# Nanobody variants against a bacterial transposase IS200-like domain-containing protein

Target sequence: MPRANRYFLPDHLWHITHRCHKKEFLLKFAKDRSTWIKWLFEAKKRYGLQVLNYTVTSNHIHLLVHGHEDKDVIPRSLQLVAGRTGQEYNQRKKRKGAFWEDRYHATAVDVDEHLVKCLVYIDMNMVRARVVKHPKEWSHGGYPEIVKPQQRYRIISRDLLKRLLDIDDDLSKVYSGWVQAAVDERTPRQPGWTESVAVGCKVFVEKIKELLGGKACGRRVHEVDKTGSYALKEPVSAYNDVFGGEMGLLRSENRLFWDIYPDI

Starting nanobody (VHH): EVQLVESGGGLVQPGGSLTLSCAASGSISGFDGLAWYRQAPGKKRELVAGIDRDGDTDYMDSVKGRFTISRDNAKNSVYLQMNSLRAEDTAVYYCAAFEDPPGDDMYYWGQGTLVTVSS

Predicted structure:
């Protein structure tokens, strides 16, 4: 299975989003978001999932993970978390049918400044939604643990995060400073981080395009902003033009990455 | 931009009832969810009740059985019937609408209506 071994490459960073089925508002209450977090902890405990950040919104999740040498860790973890969350919700509500969309989206994220931007973008989600004023007020995300490590039930791989960011200092102080700057600037929505196949410097994005081979045919490298960040995207449909996504095309890109491991 | 305007707030005695209304400036049938939030002084904004596109409802535990959310797509309105009101229900109530564009939530908020439950 040689193509399967390249989908979640070691030392690659993956920003994963997964939406509730038919855009339903199934995570709107704290208890349901906490259930997802409980199973994320179980996935880390059972499979060694290396979590860098996450947030749970009212109808989808964001999860930033580091690629593992065992290529089955990420697919098994996502299957456990999604499956158990959906099962417990349906039992509690006496509901039938799918909880999640069939497919989740995965974006390969470059290291260094792109990792920083992605971490902060994830934590700023509910601030942009005006549900909270600061990520410290959102208990269903990674920011509280990144800045104040827990003694038990740790989800965030803080030591790995320090190494990837090349931080010898106090991670809590550095990261809280970056987040505070984003709060002060009121950073707008940036769909490139959540709807692209890859985001990073041009060399990184072109390498991911090469690794996709024929499945990347017709995909284009685009500059995301003026700071030299690039993305590998599909052509944008009129419906999803603002966010750069398209029905089917985003799922096709995810399908390429995930179809290598469809039953894990 | 869709605008949401709440009405129906006011002063009510404990055990009383109020109906909150939220009128949208445009169609609400395209939103993935509609909700009522509330914020008491010094507290975080919290979800009170939600109704999805298919009409399925859910409620915070402390209001379940007392509050009812409903929607009227023809009138572009969402309602919150509040019965058996308690002092702890005192808050500014916000109507919210959201849609799920790929990758992020988009929330639209009303300006709020004050509900005071006091003797």
């Amino acid at each position: 299975m040689p193509r399967a071994n390249r989908y979640f490459l070691p030392d690659h960073l993956w920003h994963i989003t997964h939406r509730c089925h038919k855009k339903e508002f199934l995570l709107k209450f704290a208890k349901d978001r906490s259930t997802w977090i409980k199973w994320l902890f179980e996935a880390k405990k059972r499979y060694g999932l290396q979590v860098l950040n996450y947030t749970v919104t009212s109808n989808h999740i964001h999860l930033l993970v580091h690629g593992h040498e065992d290529k089955d860790v990420i697919p098994r973890s996502l299957q456990l978390v999604a499956g158990r969350t959906g099962q417990e919700y349906n039992q509690r509500k006496k509901r039938k049918g799918a909880f999640w969309e069939d497919r989740y989206h995965a974006t390969a994220v470059d290291v260094d400044e792109h990792l920083v931007k992605c971490l902060v973008y994830i934590d700023m989600n509910m601030v942009r939604a005006r549900v909270v004023k600061h990520p410290k007020e959102w208990s269903h995300g990674g920011y509280p643990e990144i800045v104040k490590p827990q003694q038990r039930y740790r989800i965030i791989s803080r030591d790995l995060l320090k190494r990837l960011l090349d931080i010898d200092d106090d991670l809590s102080k550095v990261y809280s400073g970056w987040v505070q700057a984003a709060v002060d600037e009121r950073t707008p929505r940036q769909p490139g981080w959540t709807e692209s196949v890859a985001v990073g410097c041009k060399v990184f994005v072109e390498k991911i395009k090469e690794l996709l081979g024929g499945k990347a045919c017709g995909r284009r490298v685009h500059e995301v902003d003026k700071t030299g960040s690039y993305a590998l995207k599909e052509p944008v449909s009129a419906y999803n033009d603002v966010f750069g996504g398209e029905m089917g095309l985003l799922r096709s890109e995810n399908r390429l990455f995930w179809d290598i491991y469809p039953d894990i | 931009e869709v605008q949401l305007v709440e009405s129906g707030g006011g002063l009510v005695q404990p055990g009383g009832s109020l109906t909150l209304s939220c009128a949208a400036s445009g169609s609400i049938s395209g939103f993935d969810g509609l909700a009522w939030y509330r914020q008491a002084p010094g507290k975080k904004r919290e979800l009170v009740a939600g109704i999805d596109r298919d009409g399925d409802t859910d409620y915070m535990d402390s209001v379940k059985g007392r509050f009812t959310i409903s929607r009227d797509n023809a009138k572009n309105s969402v309602y919150l019937q509040m019965n058996s009101l308690r002092a702890e229900d005192t808050a500014v109530y916000y109507c919210a609408a959201f849609e799920d564009p790929p990758g992020d939530d988009m929330y639209y908020w009303g300006q709020g209506t004050l509900v005071t439950v006091s003797s």

The site on this transposase-like protein consists mainly of loops and helices. The binder's CDR2 and nearby framework meet target K28, F29, K31, R92 and K93, while CDR3 runs from target F25 past N59 and H60 to R128, V131 and R189. Numbering is sequential along each chain, without an antibody scheme.

All structures and binding effects here are computed estimates that experiments would have to confirm. Each trial modifies the best design so far, called the reference, and is compared with it.

## The CDR3 tip and CDR1

Trial 1 combines P102L and M106D in CDR3. Binder P102 rests against target E195, and M106 only grazes target R189. The variant scores below the reference and cannot be confidently placed on the target. Losing proline may loosen the loop, but the changes cannot be judged separately.

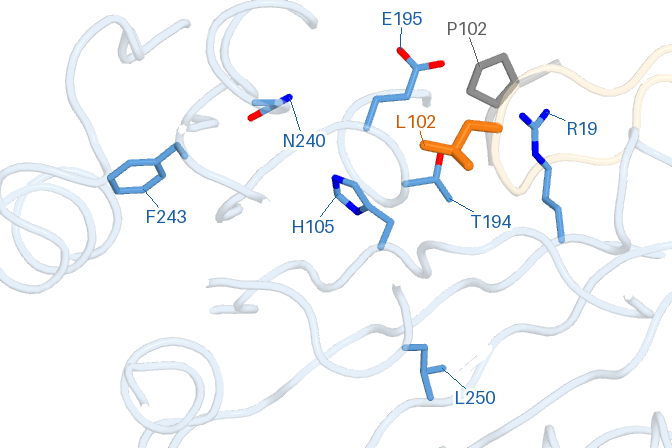
P102L with target R19, T194 and E195, showing the old side chain in gray, the new one in orange and target residues in blue. Dashes in these pictures mark polar contacts in a single prediction; only those that persist from model to model count as bonds in the text.

Trial 2 makes G33L in CDR1, where the glycine has no consistent target contact. The variant is predicted to bind better and becomes the reference. L33 lies against target F25, and the pose shifts: binder D58 gains a salt bridge to target K28, binder D52 and D54 no longer sit near the like-charged target E24, and binder D100 leaves target K23. Both hydrophobic contact and reduced repulsion may contribute.

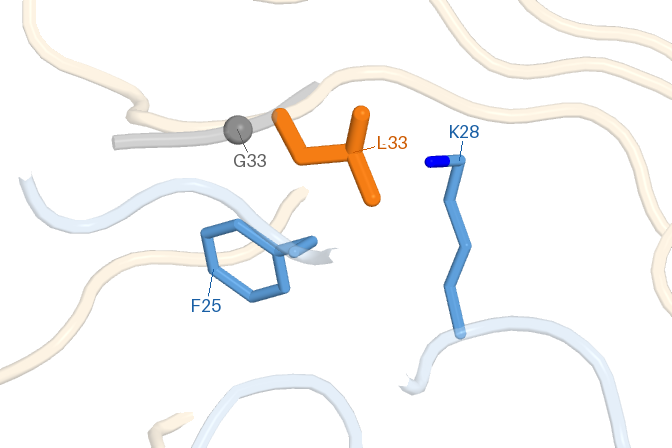
G33L with target F25 and K28.

Trial 3 pairs D104P with Y108F in CDR3. D104 hydrogen-bonds to target Y121 and N125 and forms salt bridges with target R128 and R189, while binder Y108 has no stable partner. Predicted binding is much weaker, and no reliable pose emerges. Removing the acid from beside the arginines is the likeliest cause, though neither change is isolated.

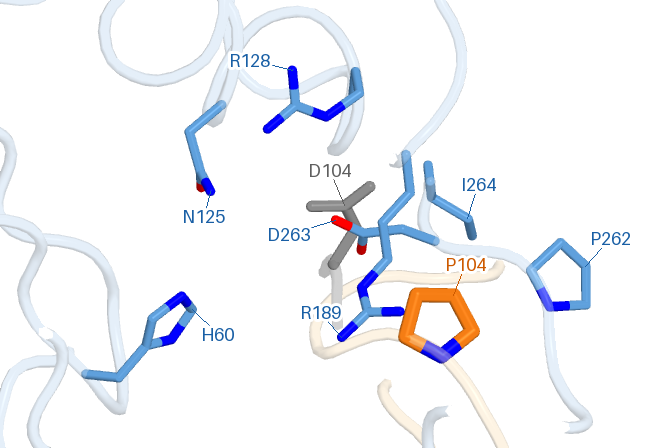
D104P with target N125, R128 and R189.

## The start of CDR3 and position 58 in CDR2

Trial 4 makes D100E, lengthening a CDR3 acid that forms a salt bridge with target R19 and a hydrogen bond with target N59. It scores far below the reference, and its placement is uncertain. Since the charge is unchanged, the extra length probably fits poorly here.

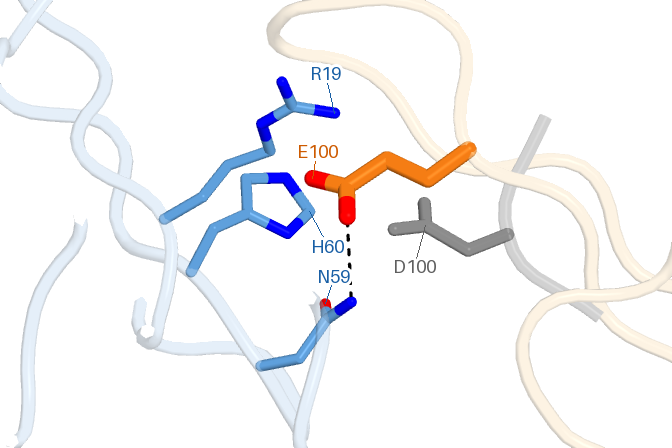
D100E with target R19, N59 and H60.

Trial 5 makes D58L in CDR2. The aspartate lies against target K28 and F29 and pairs with the charges of target K28 and K93. The change is predicted to impair binding severely. No dependable pose results, but leucine, although similar in size, cannot form salt bridges, which suggests that the charge matters.

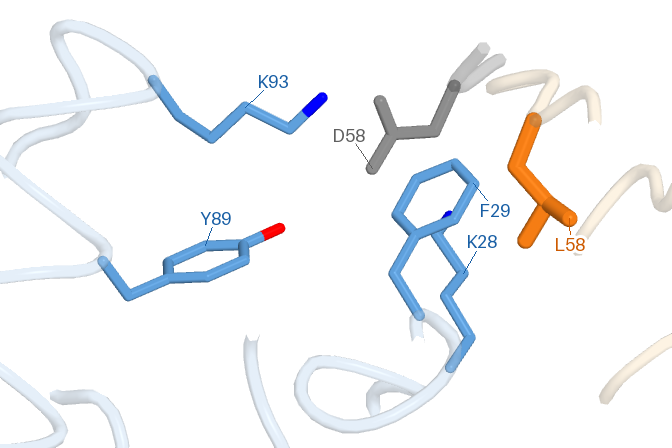
D58L with target K28, F29 and K93.

In trial 6, D100Y puts an aromatic ring in place of the acid that contacts target R19 and N59. The variant is far inferior by the score and has no well-defined pose. Glutamate and tyrosine are both larger than aspartate, so crowding is a plausible common cause.

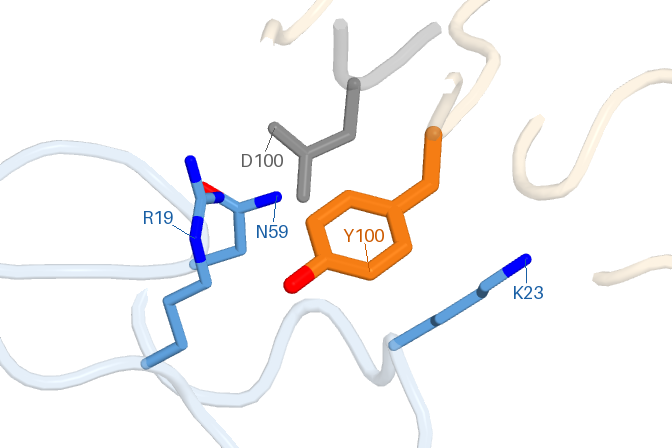
D100Y with target R19, K23 and N59.

Trial 7 combines F98I and D100S in CDR3. F98 sits against target F25, and binder D100 engages target R19 and N59. Predicted binding is much stronger, and both changes enter the reference. I98 keeps the F25 contact, and S100 keeps the N59 hydrogen bond without the salt bridge. Binder P101 now meets target R189, and the binder's G103 backbone bonds to target N125. Smaller side chains may let the loop settle more closely, although the gain belongs only to the pair.

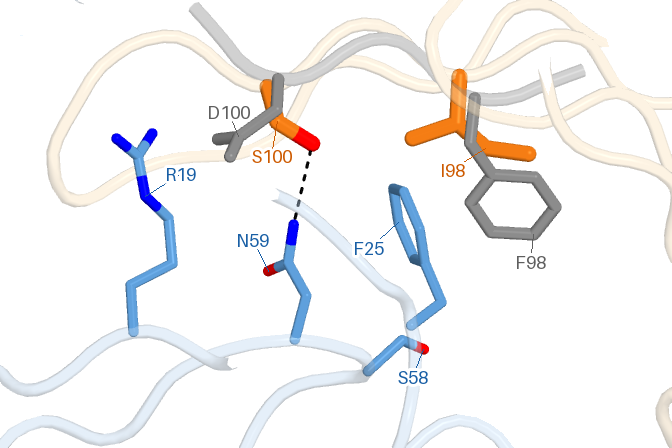
F98I and D100S with target R19, F25, S58 and N59.

Trial 8 makes D58Q, substituting a neutral amide for the acid that bridges target K28 and K93. The variant scores far below the reference. Q58 still touches target K28 but loses the salt bridges and the contact with target F29, and binder D61 loses its salt bridge to target K31. Polarity alone apparently cannot replace the charge.

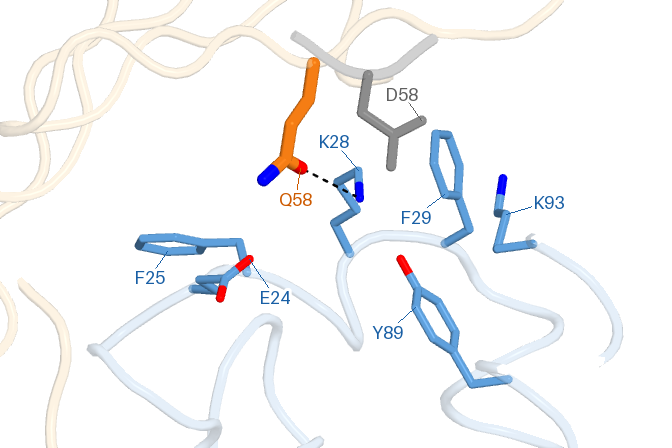
D58Q with target K28, F29, Y89 and K93.

## The tyrosines at binder positions 107 and 59

Trial 9 makes Y107G in CDR3. The tyrosine covers target A129 and V131, hydrogen-bonds to target S58 and shares a backbone hydrogen bond with A129. The variant is predicted to bind far worse. Only the backbone bond survives at this position, nearby CDR3 hydrogen bonds rearrange, and binder E1 loses its salt bridge to target R130. The ring probably both buries a nonpolar patch and steadies the loop.

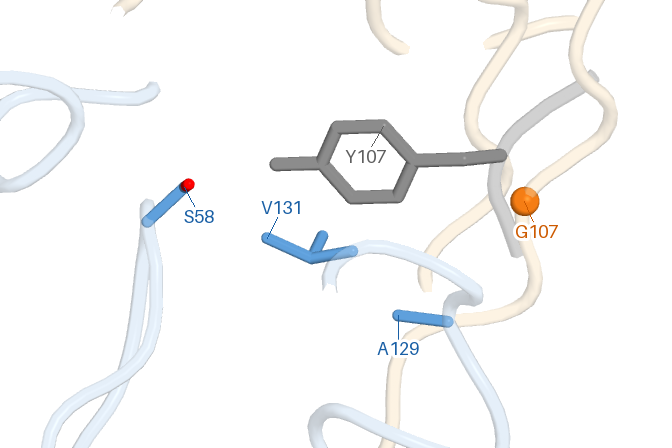
Y107G with target S58, A129 and V131.

Trial 10 makes Y59R at a CDR2 position in marginal contact with target F29 and K93. Predicted binding is essentially unchanged, and the reference stays. R59 merely brushes F29, so this side chain seems to contribute little to the interface.

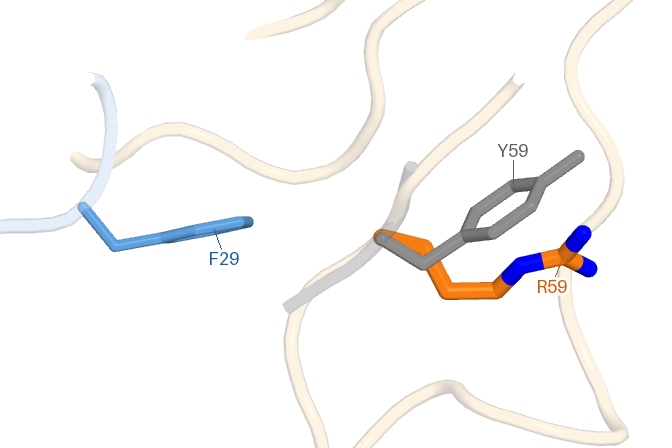
Y59R with target F29.

In trial 11, Y107I replaces the ring over target A129 and V131 with a branched aliphatic group. The result is far inferior by the score. I107 makes a backbone hydrogen bond to target R130 but none of the tyrosine's contacts, and binder E1 and M106 both lose their hold on R130. Hydrophobicity without the tyrosine's shape and reach appears insufficient.

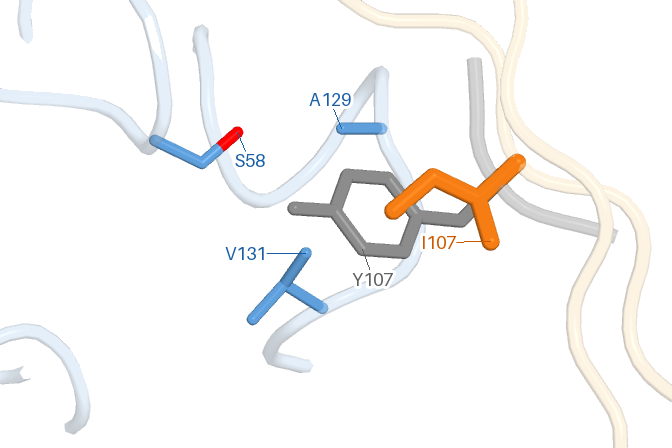
Y107I with target S58, A129 and V131.

## The distal half of CDR3 and the CDR2 contact

Trial 12 combines G103Y and D105K in CDR3. The G103 backbone hydrogen-bonds to target H60, H62 and N125, and binder D105 bonds to target N59. Together the changes are predicted to impair binding greatly. In a shifted pose, Y103 contacts target R19 and R255 instead, binder K105 makes only glancing contacts, and binder P101 leaves target R189. Added bulk, charge reversal or both could be displacing the loop.

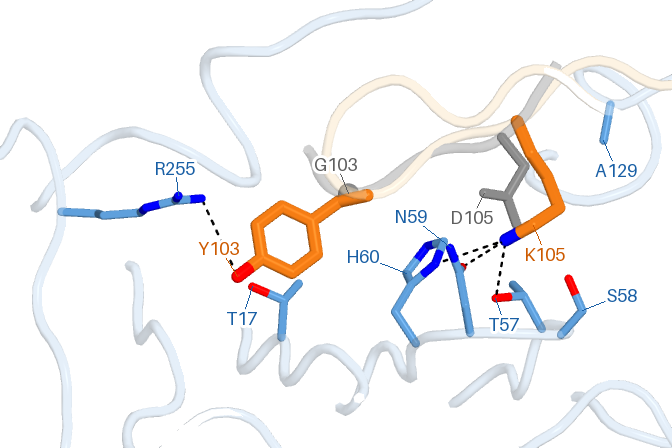
G103Y and D105K with target N59, H60, A129 and R255.

Trial 13 makes D105E, lengthening the acid that hydrogen-bonds to target N59. It scores above the reference and is carried forward. E105 bonds to the backbone of target S58 and N59, and also lies against S58 and bonds to its side chain. The extra methylene likely brings the carboxylate within better reach of this target loop.

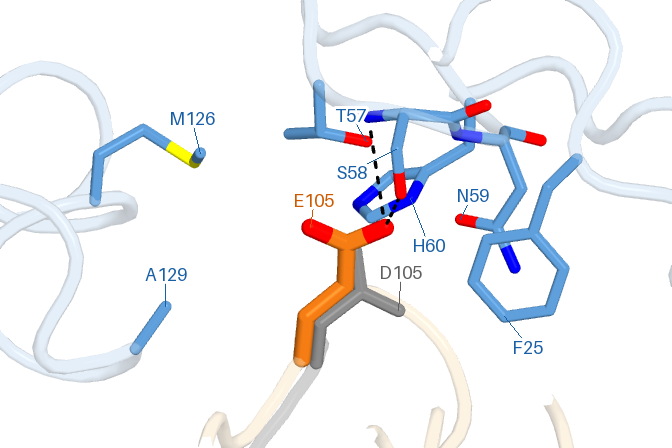
D105E with target T57, S58, N59 and H60.

Trial 14 makes D58M, placing a flexible nonpolar side chain where the CDR2 acid meets target K28, F29 and K93. Predicted binding is much weaker. M58 retains only a nonionic contact with K28. Taken with leucine and glutamine, this points to a need for negative charge beside the target's lysines.

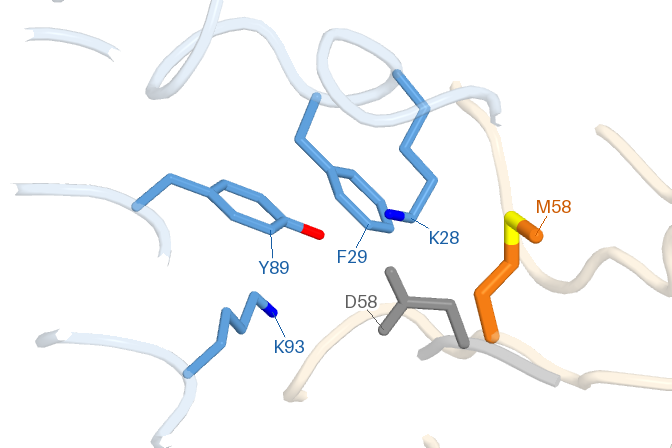
D58M with target K28, F29 and K93.

Trial 15 makes M106Y in CDR3, where the methionine leans on target R130. The variant scores about level with the reference and is not retained. Y106 keeps that contact and adds a hydrogen bond to R130. The contacts do not explain why the added bond brings no gain.

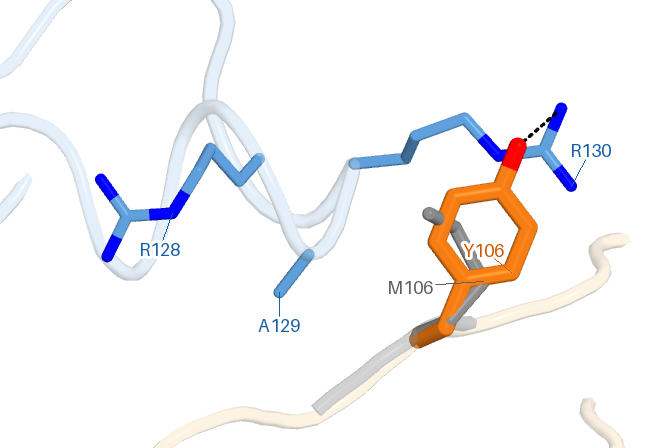
M106Y with target R128, A129 and R130.

Trial 16 makes Y108H at a CDR3 position that only skims target R130. Predicted binding is about the same, and the reference is kept. H108 is similarly peripheral, which may explain the tolerance, although binder Y107 no longer lies against target A129.

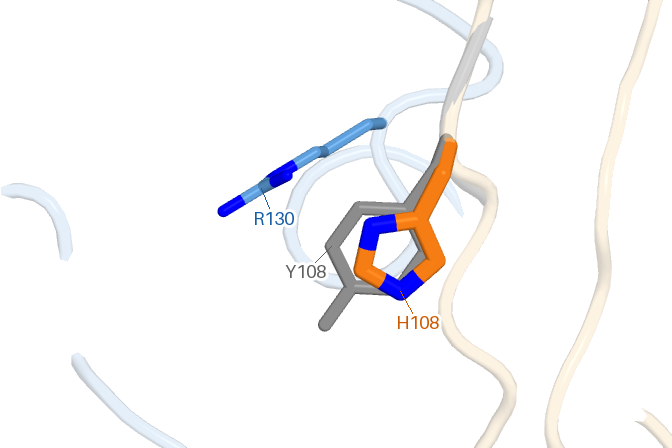
Y108H with target R130.

## The interface as a whole

The best design comes from trial 13 and carries G33L, F98I, D100S and D105E. It scores far above the starting nanobody, and its interface is predicted with confidence.

Final sequence: EVQLVESGGGLVQPGGSLTLSCAASGSISGFDLLAWYRQAPGKKRELVAGIDRDGDTDYMDSVKGRFTISRDNAKNSVYLQMNSLRAEDTAVYYCAAIESPPGDEMYYWGQGTLVTVSS

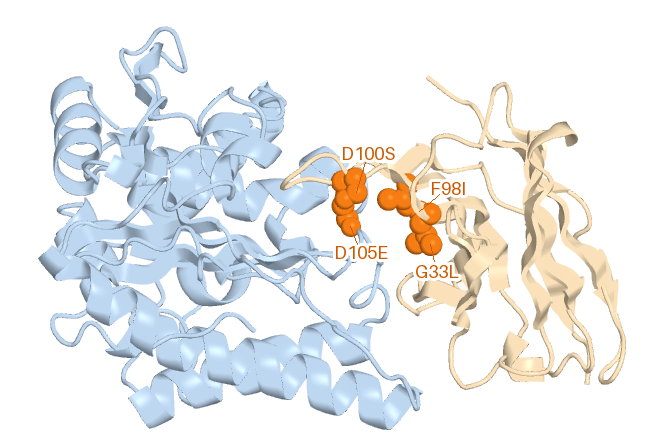
The final complex, with the target in pale blue, the binder in pale orange and the side chains that differ from the start as orange spheres.

The predictions favor a binder that sets acids against this target's basic residues: D58 against target K28 and K93, and probably D104 against target R128 and R189. They also favor nonpolar cover for target F25, supplied here by binder L33 and I98, and a tyrosine at binder position 107 over target A129 and V131.

Within CDR3, the preferred length depends on position. A small hydrogen-bonding residue suits 100, while the longer glutamate suits 105. P102 and G103 are best retained, although each was changed only alongside another residue. Binder positions 59, 106 and 108 tolerate the single changes tried. The predictions disfavor neutral residues at 58, larger ones at 100 and loss of the ring at 107.